The surface of SarZ covered by this binder had two main parts: a long helix near the start of the chain, lined with nonpolar and basic side chains, and a neighbouring hydrophobic patch edged with charges. SarZ is a helix-turn-helix transcriptional regulator from Bacillota.

Target sequence: MTSNDLNQMRKEMCYLFYITSKEVVNIFNKHLKELDISFPNYIVLLYIENERPIFIKTLCDELYLDSGTISPIIKRLEKKELIERIRTADDERRVKVRLTDKGLELKKKFARVSEEVIQQFNMKTEDSIEYLQILRTFAEKNIYSKNDEVKS

Starting minibinder, 93 residues: SDDDEEAEDLKFMVAMPLAFPAAFMIQLLRKQGASDEEIIEGVFGVVVDMHALSGVPADSLLRTALRVLRRNGINISEEELRRLYRDYIKAQQ

Modelled complex:
């Protein structure tokens, strides 16, 4: 594979992932508007449980995001009373979060949101399953391999 | 403010679609026998492309790139990565 071929493949991959992610986000935001949360709020809430608090550091690791990106989202979710911070006596520099009762109630609506979003895609179900399997396999082998014990 | 939330959301939304092309470049270059330095430069190409597409500052994108590199066995400090990125950008000019 030549250097030109490699550059073209990289540019096309970046473009396709960027534009498809942007469209998925737009569709989700239409359905999340009635829940008064954004797509980033939604994704972060997927990884937070009511009964098992999670370190903010673990969220950063799971989502491939730095603390500068995650912390403002956590702050906004806390202001919305959807999550709460858990103080630990063991590590004053490490903060855990968990869902409030309000957050848990909101999260119960997420299955319907994801169903409505998927129905808006113009893809046959079998093609969507194949695409998901390709992405999952790639991520498991190349992106998530060091964190396979921490799954939401 | 609303403007702050939009900027935070944009960083979130670009960081996620950066990780997959970055990991793809790492795997492809390894199969070709590339050195760690050559692999890092391949990932810098992803950072440049995502910056151009999104307008998100490279500084923010490099933090995501660093996580992907480390998860793929390339242990480099943030300071060294940023120094190499500056050299990479100079060489492109």
């Amino acid at each position: 594979m030549t250097s030109n071929d490699l550059n073209q493949m990289r540019k096309e991959m970046c473009y396709l992932f960027y534009i498809t992610s942007k469209e998925v986000v737009n569709i989700f935001n239409k359905h999340l508007k009635e829940l008064d949360i954004s797509f980033p709020n939604y994704i972060v809430l997927l990884y937070i449980e009511n009964e098992r608090p999670i370190f903010i550091k673990t969220l950063c690791d799971e989502l491939y995001l730095d603390s500068g990106t995650i912390s403002p989202i956590i702050k906004r979710l806390e202001k919305k009373e959807l999550i709460e911070r858990i103080r630990t006596a063991d590590d004053e520099r490490r903060v855990k979060v968990r869902l409030t009762d309000k957050g848990l109630e909101l999260k119960k609506k997420f299955a319907r949101v994801s169903e409505e979003v998927i129905q808006q895609f113009n893809m046959k179900t079998e093609d969507s399953i194949e695409y998901l399997q390709i992405l999952r396999t790639f991520a498991e082998k190349n992106i998530y391999s060091k964190n396979d014990e921490v799954k939401s | 403010s609303d403007d702050d939330e939009e900027a935070e959301d944009l960083k979130f939304m670009v960081a996620m679609p950066l990780a997959f092309p970055a990991a793809f470049m790492i795997q492809l270059l390894r199969k070709q026998g590339a050195s760690d330095e050559e692999i890092i430069e391949g990932v810098f190409g992803v950072v440049v492309d995502m910056h151009a597409l999104s307008g998100v500052p490279a500084d923010s994108l490099l933090r995501t790139a660093l996580r992907v590199l480390r998860r793929n066995g390339i242990n480099i400090s943030e300071e060294e990565l940023r120094r190499l990125y500056r050299d990479y950008i100079k060489a492109q000019q």

The binder's first helix spanned both parts, its second lay against target R10 through Y18, and its third met target C60 through D66. Each candidate made a few swaps in the binder and was compared with the reference, the best design up to that point. All structures and binding changes described here were computed, not measured.

The first candidate carried R67F and Y88H and was predicted to be a stronger binder than the starting design. In the third helix, R67 had formed a salt bridge with target D61 and a hydrogen bond to the backbone of L65. Phenylalanine gave these up and lay against target Y64, L65 and D66, suggesting that a ring suited this loop. Binder position 88 made no lasting contact, so R67F was the likelier cause, though it was not tested alone. Both swaps entered the reference.

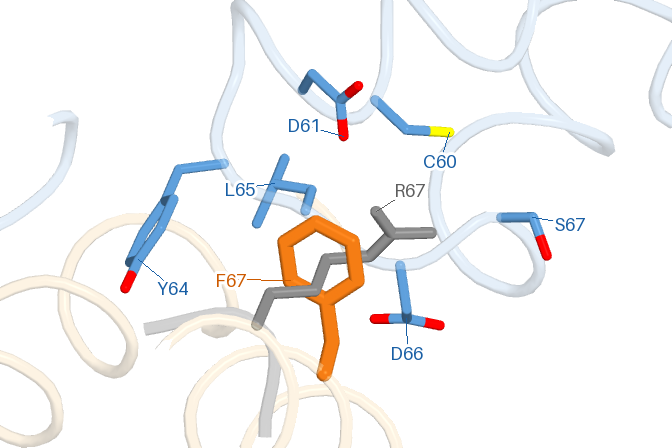
R67F beside target D61, Y64, L65 and D66, with the old side chain gray, the new one orange and target residues blue. These views use one predicted model apiece and draw its polar contacts as dashes; the text counts only contacts that most of the models share.

With A19K, Q32R and R71K on the binder, predicted binding was about level with the reference. The new K19 and R32 made hydrogen bonds to the target backbone at L63 and M1, respectively, while K71 stayed on target Y64 but lost the salt bridge to D61. Gains and losses may have cancelled, and the reference stood.

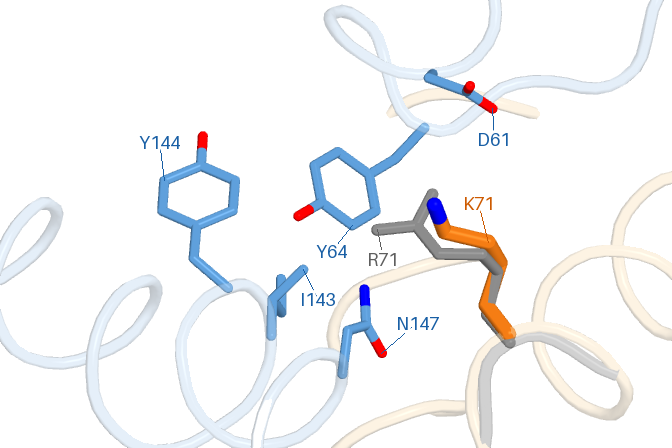
R71K near target D61, Y64 and N147.

For G45V and L53V, both in the second helix, the computed call was far worse. G45 had made a backbone hydrogen bond to target R10, and L53 had rested on target C14, Y15 and Y18. The candidate could not be placed reliably, leaving no new contacts to inspect. Valine might have crowded the glycine's site, fallen short of the leucine's reach or weakened the helix. Neither swap was kept.

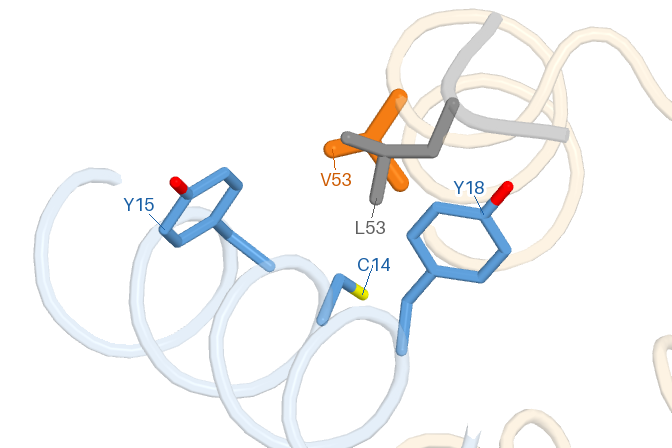
L53V with target C14, Y15 and Y18.

Introducing P21V and M25F into the first helix raised predicted affinity greatly. V21 touched the same target residues as the proline, M13, C14 and F17, while F25 kept the contact with target R10 and added L6. Elsewhere, binder D9 gained a salt bridge to target R76, and binder K11 a hydrogen bond to target T69. Proline lacks the backbone NH that helices use, so its removal may have steadied the helix, while the ring may have improved packing. The pair was carried forward.

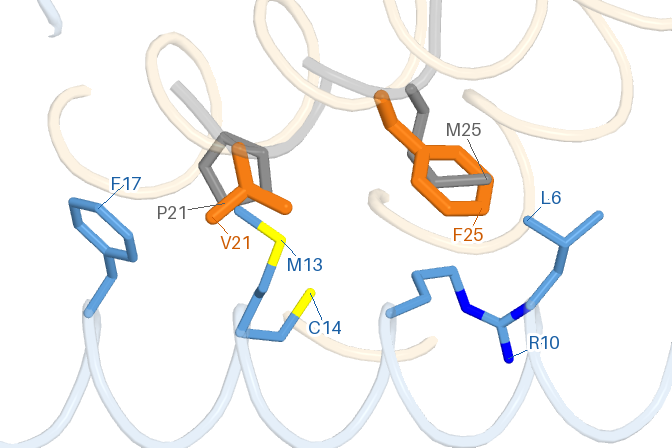
P21V and M25F among target L6, R10, M13, C14 and F17.

Against this new reference, the candidate with E8W and A15Y was predicted to be much the weaker binder. In the first helix, E8 had touched target P72 and paired with R76, while A15 had only grazed target L65 and T69. No trustworthy arrangement emerged for the candidate, which was dropped. A lost charge pair and too much bulk in the alanine's place were both plausible causes.

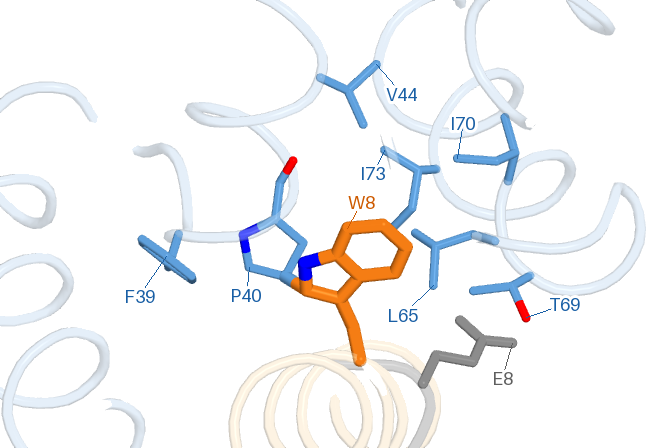
E8W shown with target P40, L65, T69 and I73.

M13E, A23T and L28W in the first helix left modelled binding essentially flat. E13 kept the contact with target V25 and added P40, and W28 added target M9 to M1 and L6. T23, however, lost the alanine's contact with target Y64. The rearranged contacts brought no net benefit, so the reference was unchanged.

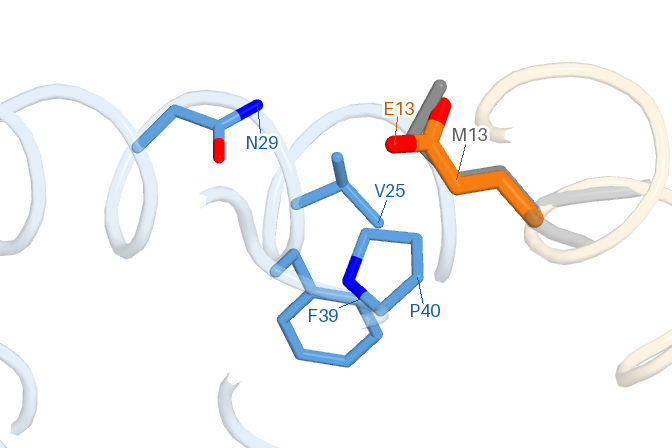
Binder swap M13E near target V25, F39 and P40.

On M13E, P17V and G42M, the computed verdict was better. E13 again reached target V25 and P40, and V17 kept the proline's contacts with target F17 and Y18. In the second helix, M42 settled against target L6 and R10, where glycine had hardly reached R10. Removing another helical proline or filling that space could have explained the gain, but no swap was isolated. All three joined the reference.

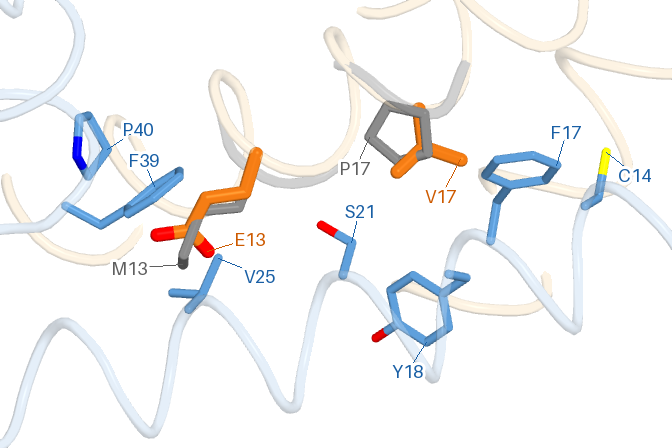
P17V and M13E facing target F17, Y18, S21, V25 and P40.

Adding A15L and V46I lowered the expected affinity. Both side chains made more contact: L15 pressed on target L65 and T69, and I46 touched target C14 as well as R10. Yet binder K11 lost its salt bridge to target D66 and its hydrogen bond to T69. Extra bulk may have displaced these polar links, a reminder to look beyond the swapped residue. The candidate was set aside.

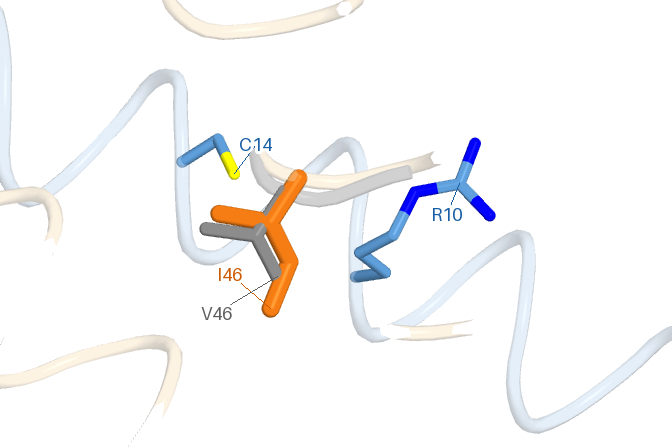
V46I beside target R10 and C14.

Compared with the reference, the F12I and V68M candidate was modelled as the weaker binder. F12 had sat among target P40, I43, V44, L65, T69, I70 and I73, and isoleucine no longer reached I43, V44 or I70. M68 only brushed target Y64, where valine had rested, and binder K11 again lost its polar links. An underfilled hydrophobic pocket was a reasonable explanation, though either swap could have contributed, and neither was retained.

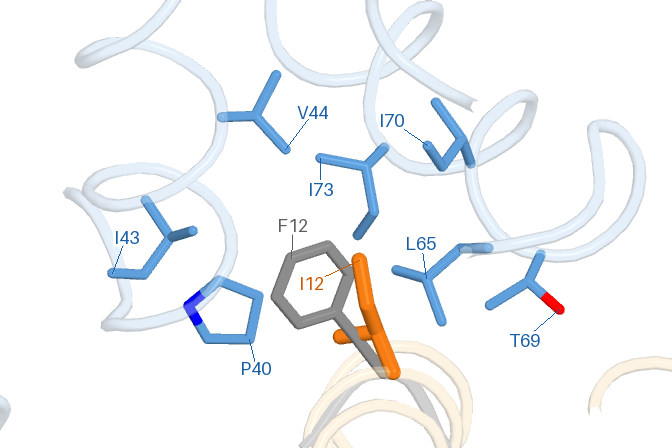
F12I among target P40, I43, V44, L65, I70 and I73.

With V46I and R71K, predicted binding held about steady. I46 again added target C14. K71 stayed against target Y64 and formed a salt bridge with D61, replacing arginine's hydrogen bonds to the D61 backbone and N147. Either basic residue seemed acceptable beside this acidic site, and the reference remained.

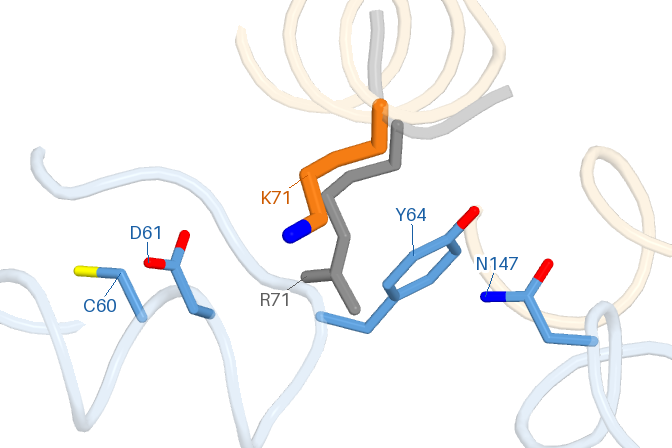
R71K with target C60, D61, Y64 and N147.

For Q32R with V46I, the computed call was no real difference. R32 made a hydrogen bond to the backbone of target M1, which glutamine had scarcely touched, and I46 once more reached target C14. Neither was adopted. Since V46I had now appeared in two neutral candidates, A15L became the likelier cause of the earlier decline.

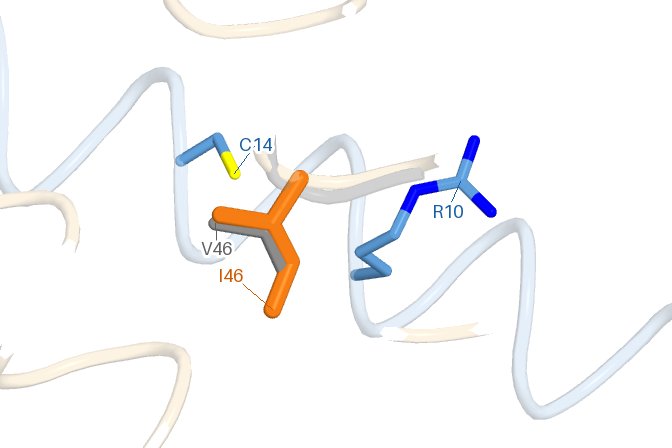
V46I next to target R10 and C14.

Introducing Q32R and D59E kept predicted affinity roughly where it was. This time R32 only skimmed target M1, and position 59, in the binder's third helix, had no stable contact with either acidic side chain. Both sites appeared peripheral, and the swaps were left behind.

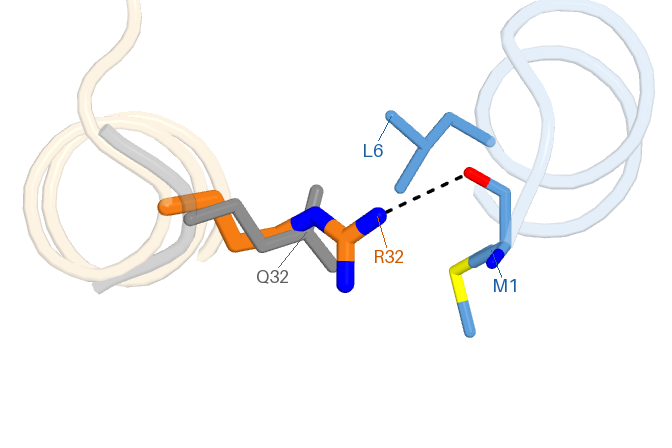
Q32R near target M1 and L6.

The candidate with R63D and N72D in the third helix was predicted to bind about as well as the reference. D63 put a negative charge near target D66, and D72 lost asparagine's hydrogen bond to target Y64. Both changes looked unfavorable, so the contacts did not explain the tie. The reference stayed.

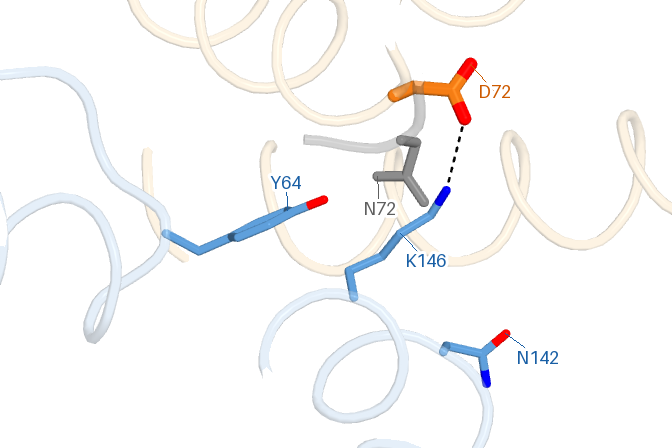
N72D with target Y64, N142 and K146.

V14I and F67Y on the binder gave no clear shift in computed binding. I14 made firmer contact with target Y18, but binder V17 and S54 lost theirs. Y67 kept the ring's contacts with target Y64, L65 and D66 and added a hydrogen bond to D61. An exposed hydrogen bond competes with water, which may have limited its value. Neither swap went forward.

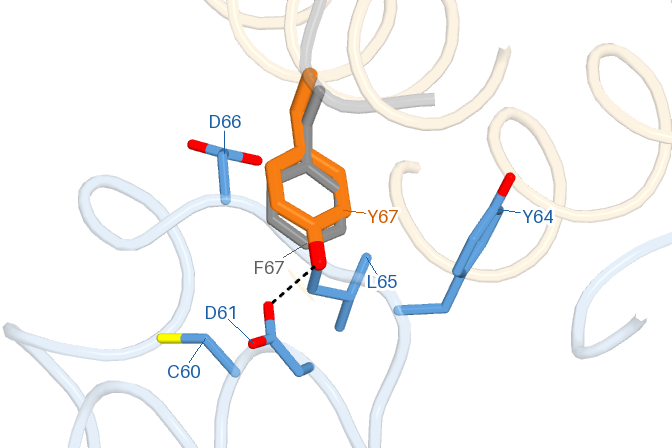
F67Y beside target D61, Y64, L65 and D66.

For E8A, E13Q and L53F, the prediction was about even. A8 gave up the salt bridge to target R76, Q13 traded contact with target P40 for a hydrogen bond to S21, and F53 covered target C14, Y15 and Y18 as leucine had. The reference was retained. Unless the other swaps compensated, the E8 salt bridge was dispensable, making its loss alone an unlikely reason for the result with E8W and A15Y.

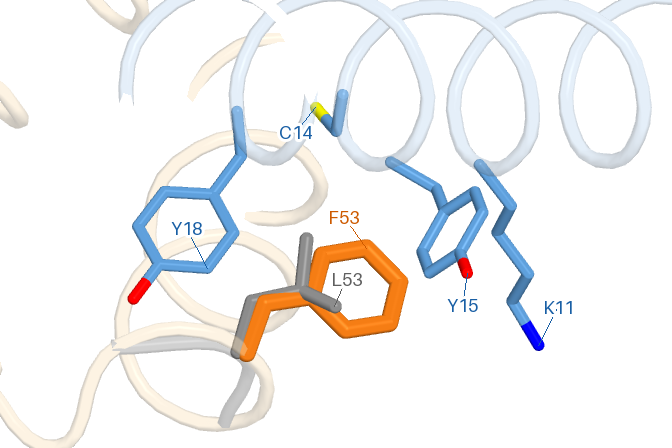
L53F facing target K11, C14, Y15 and Y18.

Putting E13Q and V46Y into the binder lowered predicted affinity sharply. Q13 again made a hydrogen bond to target S21, and Y46 touched target R10 and C14, while binder K11 lost its links to target D66 and T69. Because E13Q had just been tolerated, suspicion fell on the tyrosine: position 46 seemed to have room for isoleucine but not for a large ring. The candidate was discarded.

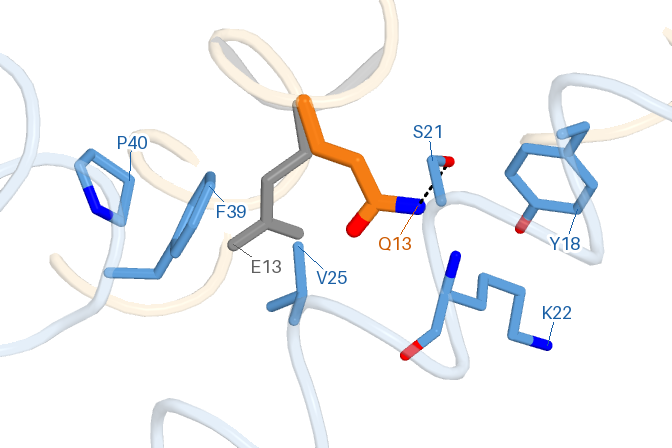
E13Q near target S21, K22, V25 and P40.

Relative to the reference, the F12L and S54N candidate was expected to bind more weakly. Like isoleucine before it, L12 failed to reach target I43, V44 and I70, and binder K11 lost its polar links. N54 touched target Y18 as serine had. Two declines with smaller residues at position 12 suggested that the pocket needed the full ring, although each had a companion swap. The reference held.

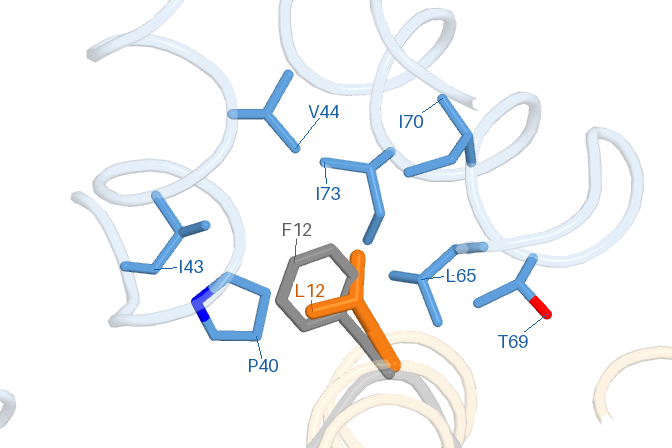
F12L among target P40, I43, V44, L65, I70 and I73.

The best design overall therefore carried M13E, P17V, P21V, M25F, G42M, R67F and Y88H. It was predicted to bind far better than the start, with a confidently modelled interface.

Final sequence: SDDDEEAEDLKFEVAMVLAFVAAFFIQLLRKQGASDEEIIEMVFGVVVDMHALSGVPADSLLRTALFVLRRNGINISEEELRRLYRDHIKAQQ

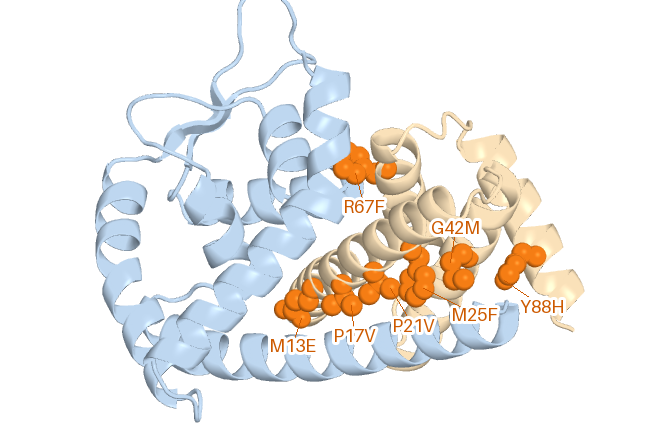
The final complex, with the target pale blue, the binder pale orange and side chains that differ from the start as orange spheres.

Against SarZ, the predictions favored a broad nonpolar face with polar links around it. At binder position 12 they preferred phenylalanine, which reached target I43, V44 and I70. Along the target's long helix they favored valine over proline at binder positions 17 and 21, phenylalanine at 25 and methionine at 42, though these gains came in groups. Binder F20, F24, M50 and L53 completed that face, and an aromatic ring at 67, phenylalanine or tyrosine, suited the target loop from Y64 to D66.

Around the edge, the favored design paired binder D9 with target R76, binder D49 with target R10 and K11, and binder K11 with target D66 and T69. Those last links vanished in every candidate that was predicted to be weaker and could still be placed. Polar swaps at binder positions 32, 59, 63, 71 and 72 made little apparent difference. With the caution that no swap was tested alone, the predictions argued against shrinking binder F12, putting bulky residues at 15, placing a large ring at 46, or combining valines at 45 and 53.